# An antibody Fv against a cysteine-rich CPCC domain

Our target is a cysteine-rich CPCC domain-containing protein from Holdemanella, possibly just one domain of it: MCPVCGKYRFTGCGSFDICKFCGWEDDDLMEDNPDYSGGANDLSLNDFRKEYQKKIQENPNYKWIIEVDKKRK

And here is our starting antibody Fv: VH: QVQLVQSGAEVKKPGASVKVSCKASGYTFTHYAINWVRQAPGQGLEWMGLINPRSGVTNYAQKLQGRVTMTTDTSTSTAYMELRSLRSDDTAVYYCARMNRSGAFDYWGQGTLVTVSS VL: DIQMTQSPSSLSASVGDRVTITCKASQNIIDYLGWYQQKPGKAPKRLIYSASKLDSGVPSRFSGSGSGTEFTLTISNLQPEDFATYYCQQYIVKPYTFGQGTKLEIK

Predicted complex (target, then binder):
Amino acid sequence: MCPVCGKYRFTGCGSFDICKFCGWEDDDLMEDNPDYSGGANDLSLNDFRKEYQKKIQENPNYKWIIEVDKKRK
Amino acid sequence: QVQLVQSGAEVKKPGASVKVSCKASGYTFTHYAINWVRQAPGQGLEWMGLINPRSGVTNYAQKLQGRVTMTTDTSTSTAYMELRSLRSDDTAVYYCARMNRSGAFDYWGQGTLVTVSS
Amino acid sequence: DIQMTQSPSSLSASVGDRVTITCKASQNIIDYLGWYQQKPGKAPKRLIYSASKLDSGVPSRFSGSGSGTEFTLTISNLQPEDFATYYCQQYIVKPYTFGQGTKLEIK
């Protein structure tokens, strides 16, 4: 399950699948080391969780793909 | 400096198997996925699958499911791709490629020509 | 699967020209798009990732733009070493897929 939103099932541990709800890429190194920022995601797991919680507080219906489309406009 | 060095060209008969190696250097092998991509003569690029050397997780293109096995040996920083039950349309150059933080393939091996002919 | 369609399939241009290659995705890929250059007998070389970010060492005459389903690679002030085949590639969902390629030839 996605360690950020808990709403998306990855195909395996460290699959490098991207969560459709929050945009987290499944990088097992970053998931085992929540403050590490040198992996597949720009933010560490802990920082990504903080940013996701801010987005959910602002918009409880936030979805990463939908929000990117709005920023494009 | 990041480098991926592949094993040499192979000539095989239909029904045989091939195992291509990809030796990585210049980075921490277990921090990046290795993808395999092939290119038939005069054709475009086809993704075959990936392996995560840290977790051992693999994902294969559905077309190749059942015929391909991807493995790693972390003690030698080497990835392997084995393709079984070879057919003439498996004739291609086979590449290994590292998947970086942005998810695109930043470093590629030099390629391995596999020719399948009677 | 997400299909990537490039246009044109080939084009001829002169040194100094500006050329544009387009890539269309069958589904929204946001900005998870890479551009690669391949010369005969060589492995592909990544030029651009995240739709618009240049790889280190890639000349600034290369630029990428777009998001969602339509993307462009622009090469300004075309140089002799730019004659190659170019591929786009999506990496948002497996299987990762490439465009069919665009062959850029010297006129």
């Amino acid at each position: 399950m996605c360690p950020v939103c808990g709403k998306y099932r990855f195909t395996g541990c460290g699959s490098f699948d991207i969560c459709k709800f929050c945009g987290w890429e499944d990088d097992d190194l970053m998931e085992d080391n929540p403050d590490y920022s040198g992996g597949a995601n720009d933010l560490s797991l802990n920082d990504f969780r903080k940013e996701y919680q801010k987005k959910i507080q602002e918009n409880p219906n936030y979805k990463w793909i939908i929000e990117v489309d709005k920023k494009r406009k | 400096q990041v480098q991926l060095v592949q094993s040499g060209a192979e000539v095989k008969k239909p029904g045989a198997s091939v195992k291509v190696s990809c030796k990585a250097s210049g980075y921490t092998f277990t921090h990046y996925a290795i993808n395999w991509v092939r290119q038939a003569p005069g054709q475009g690029l086809e993704w075959m699958g990936l392996i995560n050397p840290r977790s051992g997780v693999t994902n294969y293109a559905q077309k190749l499911q059942g015929r391909v096995t991807m493995t790693t040996d972390t003690s030698t920083s080497t990835a392997y791709m084995e393709l079984r039950s070879l057919r003439s349309d498996d004739t291609a150059v086979y590449y290994c490629a590292r998947m970086n933080r942005s998810g695109a393939f930043d470093y590629w091996g030099q390629g391995t020509l596999v020719t399948v002919s009677s | 699967d997400i299909q990537m369609t490039q246009s044109p399939s080939s084009l001829s241009a002169s040194v100094g020209d500006r050329v544009t290659i387009t890539c269309k995705a069958s589904q929204n890929i946001i900005d998870y798009l890479g551009w690669y250059q391949q010369k005969p007998g060589k492995a592909p070389k990544r030029l651009i990732y995240s739709a618009s970010k240049l790889d280190s060492g890639v000349p600034s005459r290369f630029s990428g733009s777009g998001s969602g389903t339509e993307f462009t690679l622009t090469i300004s002030n075309l140089q002799p070493e730019d004659f190659a085949t170019y591929y786009c590639q999506q990496y948002i969902v497996k299987p990762y897929t490439f465009g069919q390629g665009t062959k850029l030839e010297i006129k």

The site takes in a loop from Thr11 to Ser15, strand residues Phe16 to Ile18, helical Asp28, Leu29 and Asp32, and further loops around Ala40 and Trp64. Antibody residues carry H: or L: for the heavy or light chain, numbered sequentially along each, while target residues have no prefix. Every structure and outcome we discuss comes from computation, not measurement.

## Round 1: H:Arg101Asn

We begin in CDR-H3, where H:Arg101 rests against Gly39 and Ala40. Asparagine brings a predicted loss. The variant cannot be placed reliably, so we can only suspect that length or positive charge matters here.

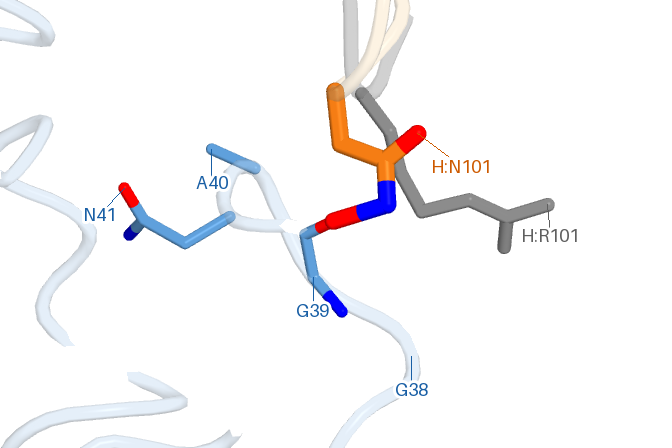
H:Arg101Asn near Gly39 and Ala40, with the old side chain gray, the new one orange and target residues blue. Only one of the repeated predictions is pictured each time, with dashes for its possible hydrogen bonds; the discussion ignores those that don't recur across predictions.

## Round 2: H:Asn52Asp

In CDR-H2, H:Asn52 lies against Phe16 and hydrogen-bonds to Asp28 and the Gly14 backbone. We swap in aspartate, and the predicted loss is large. No dependable pose emerges. Aspartate has nearly the same shape, but it probably fails because it lacks the amide's hydrogen-bond donor and puts negative charge beside Asp28.

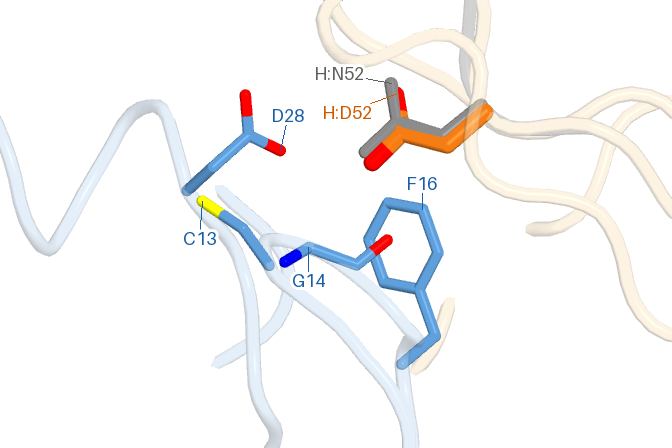
H:Asn52Asp, overlaid on the earlier pose, with Gly14, Phe16 and Asp28.

## Round 3: H:Ser102Gly/L:Ile30Arg

H:Ser102 has no consistent partner, while L:Ile30, in CDR-L1, touches Trp64, Ile65 and Val68. Together the substitutions give a predicted gain, and we keep both. The glycine grazes Ala40, and the arginine lies against Trp64 and hydrogen-bonds to its backbone. That bond may help, as may a more flexible CDR-H3, but we cannot divide the credit.

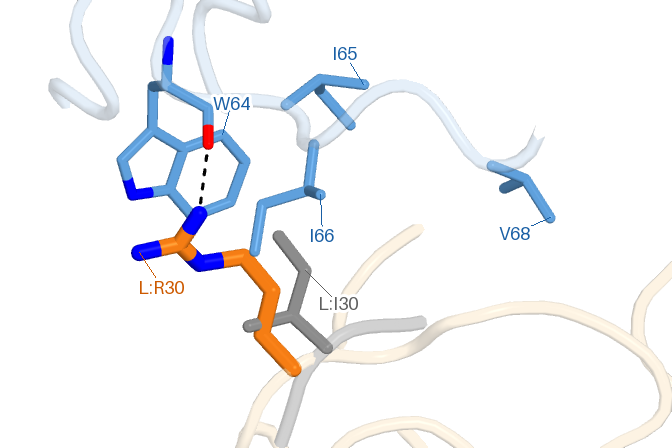
L:Ile30Arg beside Trp64, Ile65 and Val68.

## Round 4: H:Val57Tyr

Back in CDR-H2, H:Val57 meets Gly12, Cys13 and Ser15. Tyrosine yields a predicted gain and joins the best design so far. It hydrogen-bonds to Thr11 and covers Thr11, Gly12, Gly14 and Ser15. Nearby, H:Ser55 now nestles against Cys13, and L:Arg30 also reaches Ile65. Glycines leave a loop's backbone exposed, which plausibly suits a broad, flat ring.

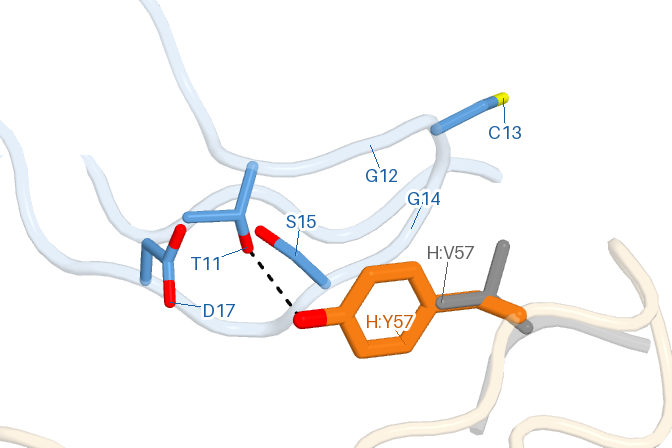
H:Val57Tyr along the loop from Thr11 to Ser15.

## Round 5: L:Arg30Tyr/L:Val93Ile

L:Arg30 holds Trp64 and Ile65, while L:Val93, in CDR-L3, makes no lasting contact. This pair produces a predicted loss. The tyrosine touches Ile65, Val68 and Arg72, the isoleucine finds no partner, and L:Asn28 picks up a hydrogen bond to Asp69. Leaving Trp64 may be the cost, though neither substitution is tested alone.

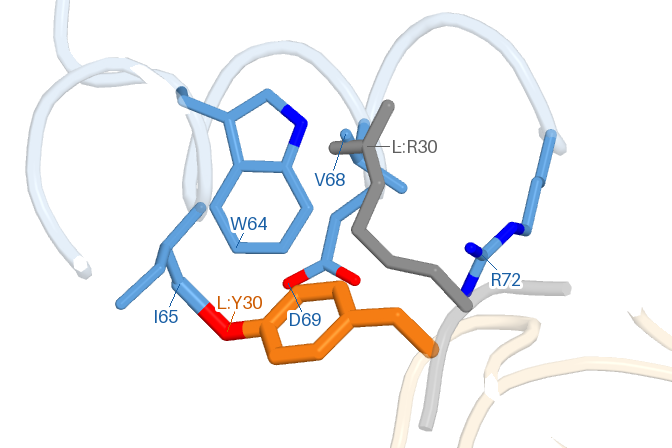
L:Arg30Tyr among Trp64, Ile65, Val68 and Arg72.

## Round 6: H:Tyr57Ser/H:Gly102Lys

H:Tyr57 covers the Thr11 loop, and H:Gly102 just brushes Ala40. With serine and lysine in their places, we see a predicted loss. The serine only skims Gly12 through Ser15, and the lysine hovers near Ser37 and Gly39 through Asp42. Losing the ring and its hydrogen bond is a likely cause, although the lysine may contribute.

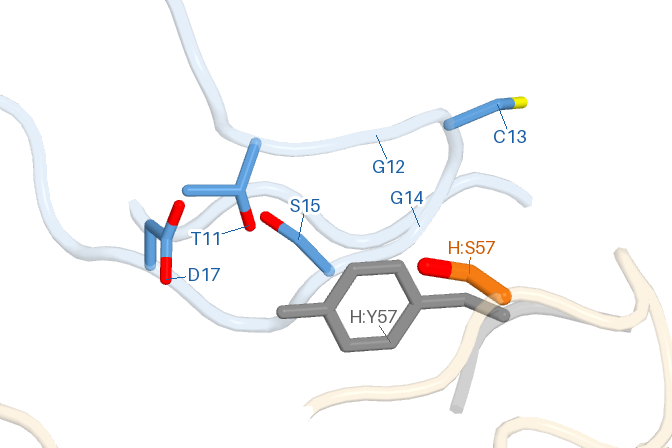
H:Tyr57Ser beside Thr11, Gly12, Gly14 and Ser15.

## Round 7: L:Arg30Pro/L:Tyr32Val

Both positions touch Trp64, with L:Arg30 also meeting Ile65 and L:Tyr32 meeting Ile18. The prediction is essentially unchanged, so we stay with the best design so far. Proline contacts Trp64, Ile65 and Val68, and valine keeps both of the tyrosine's partners. Nonpolar contact apparently serves this patch well enough without the arginine's hydrogen bond.

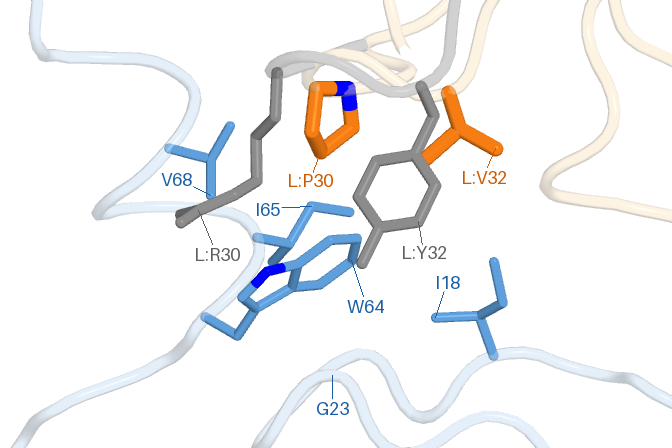
L:Arg30Pro/L:Tyr32Val with Ile18, Trp64, Ile65 and Val68.

## Round 8: H:Tyr57Asn/L:Tyr32Gln

Now two tyrosines become amides, one on the Thr11 loop and one against Ile18 and Trp64. A large predicted loss follows. The binding pose is uncertain, but stripping nonpolar surface from two patches at once is a reasonable explanation.

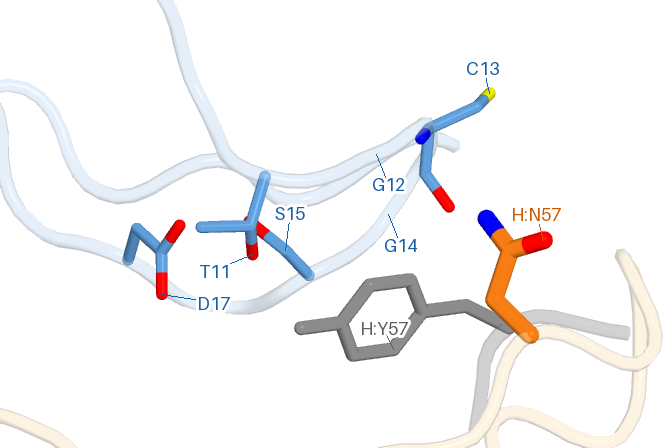
H:Tyr57Asn, overlaid on the earlier pose, with Thr11 through Ser15.

## Round 9: H:Met99Val/L:Arg30Val

H:Met99 leans on Phe16, and L:Arg30 on Trp64 and Ile65. Two valines leave the prediction about level, and neither is kept. H:Val99 loses Phe16, L:Val30 retains both neighbours without the hydrogen bond, and L:Lys53 gains a salt bridge to Asp42. Either the lost contacts matter little or the new bridge offsets them.

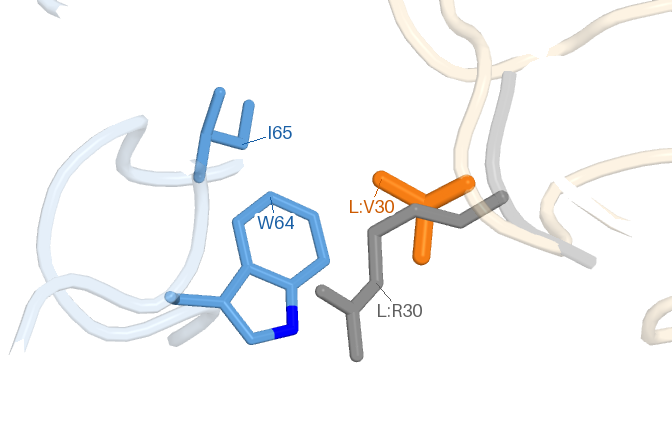
L:Arg30Val against Trp64 and Ile65.

## Round 10: H:Ser55Gly

H:Ser55 touches Cys13 and hydrogen-bonds to its backbone. Glycine makes no appreciable predicted difference, and we retain the serine. The contact disappears, which suggests that this hydrogen bond contributes little.

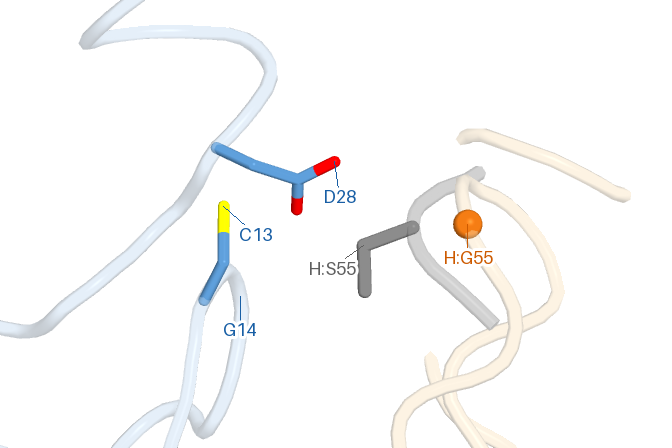
H:Ser55Gly near Cys13, Gly14 and Asp28.

## Round 11: H:Ala33Gly/H:Arg101Lys

H:Ala33, in CDR-H1, sits against Phe16, while H:Arg101 by now only grazes Gly39 and Ala40. The result is a predicted gain, and both substitutions go forward. The glycine keeps just a faint contact with Phe16, and the lysine forms a salt bridge to Asp42. The bridge is an appealing explanation and fits the loss with neutral asparagine, but the glycine may share the credit.

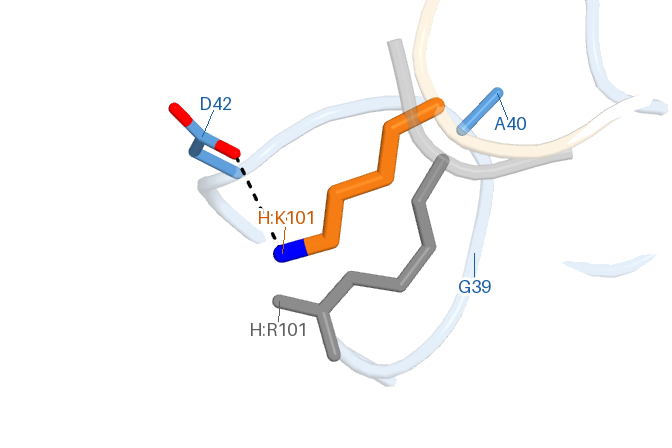
H:Arg101Lys with Gly39, Ala40 and Asp42.

## Round 12: H:Tyr57Arg

We return to H:Tyr57, which bonds to Thr11 and covers its loop, and try arginine. Here the predicted loss is large, and no trustworthy pose remains. Size alone evidently isn't enough: a flexible, charged chain seems a poor replacement for the ring.

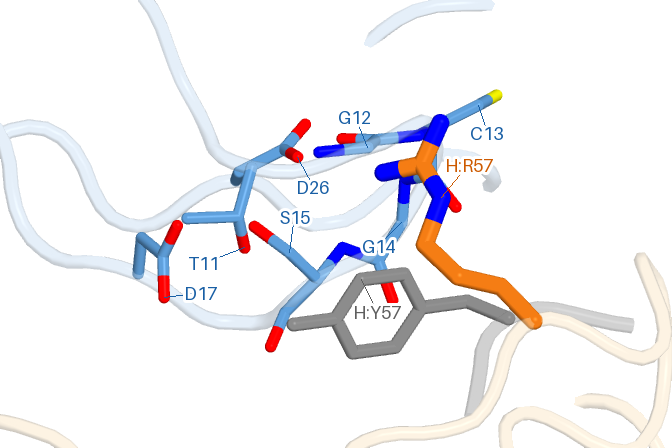
H:Tyr57Arg, overlaid on the earlier pose, with Thr11 through Ser15, Asp17 and Asp26.

## Round 13: H:Arg54Lys

H:Arg54 touches Asp28, Leu29 and Asp32, forms salt bridges with both aspartates, and hydrogen-bonds to the Asp28 backbone. Lysine comes out as a predicted loss. Both bridges survive, but the backbone bond and the close fit against Asp32 go. Arginine's broad guanidinium group probably satisfies more partners than a single amine can.

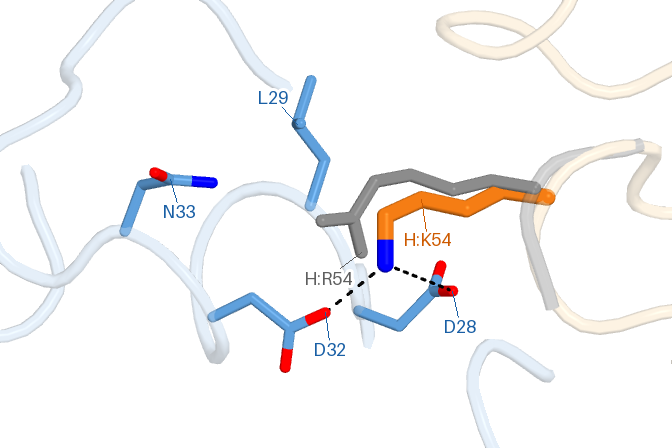
H:Arg54Lys facing Asp28, Leu29 and Asp32.

## Round 14: H:Gly102Ile/L:Lys94Tyr

The backbone of H:Gly102 now hydrogen-bonds to Glu25. L:Lys94, in CDR-L3, bonds to the Ser15 backbone and forms a salt bridge with Asp17. Replacing both causes a large predicted loss. Isoleucine gives up Glu25 and merely brushes Asp42, while tyrosine keeps the Ser15 bond and touches Asp17 without pairing its charge. A new bond from L:Arg30 to the Glu67 backbone does not compensate. Either missing interaction could be responsible.

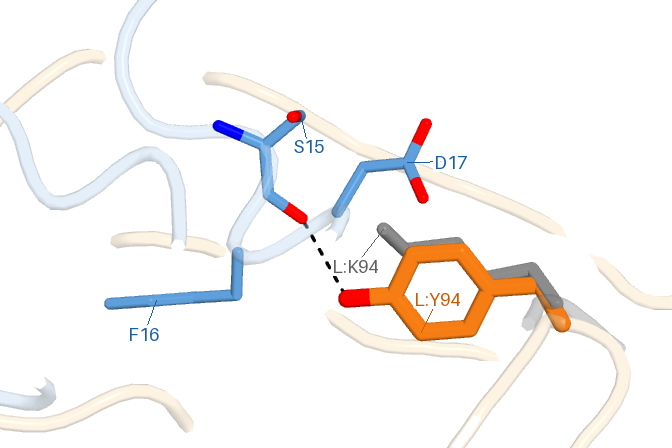
L:Lys94Tyr with Ser15, Phe16 and Asp17.

## Round 15: H:Asn52Gln/L:Ser52Gly

H:Asn52 still touches Phe16 and bonds to Gly14 and Asp28, while L:Ser52, in CDR-L2, has no regular partner. We get a predicted loss. Glutamine rests against Gly14 and Phe16 but makes neither hydrogen bond, and the glycine stays out of contact. The extra methylene probably misplaces the amide, though an indirect effect of the glycine remains possible.

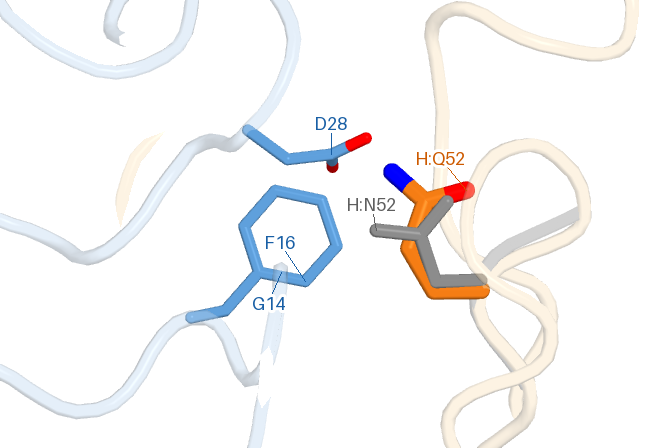
H:Asn52Gln with Gly14, Phe16 and Asp28.

## The resulting design

The best design overall comes from round 11: VH: QVQLVQSGAEVKKPGASVKVSCKASGYTFTHYGINWVRQAPGQGLEWMGLINPRSGYTNYAQKLQGRVTMTTDTSTSTAYMELRSLRSDDTAVYYCARMNKGGAFDYWGQGTLVTVSS VL: DIQMTQSPSSLSASVGDRVTITCKASQNIRDYLGWYQQKPGKAPKRLIYSASKLDSGVPSRFSGSGSGTEFTLTISNLQPEDFATYYCQQYIVKPYTFGQGTKLEIK

It carries H:Ala33Gly/H:Val57Tyr/H:Arg101Lys/H:Ser102Gly/L:Ile30Arg. Its predicted gain over the start is large, although the modelled interface is only moderately confident.

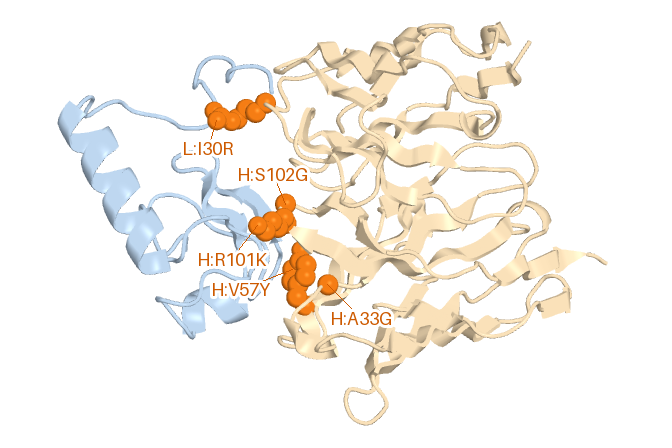
The final complex, with the target pale blue, the binder pale orange and side chains that differ from the start as orange spheres.

## What this target wants

The clearest predicted preferences lie in CDR-H2: tyrosine at H:57 over the glycine-rich loop, asparagine at H:52 between Gly14 and Asp28, and arginine at H:54 for Asp28 and Asp32. With less certainty, since these come from paired substitutions, the predictions favor lysines at H:101 and L:94 for Asp42 and Asp17, and glycine at H:102 near Glu25.

Around Ile18 and Trp64, they favor side chains at L:30 and L:32 that keep nonpolar contact with the tryptophan, with some freedom of shape. H:55 also looks tolerant. They disfavor negative charge or extra length at H:52, small polar residues or arginine at H:57, and giving up the positive charges that face this target's aspartates.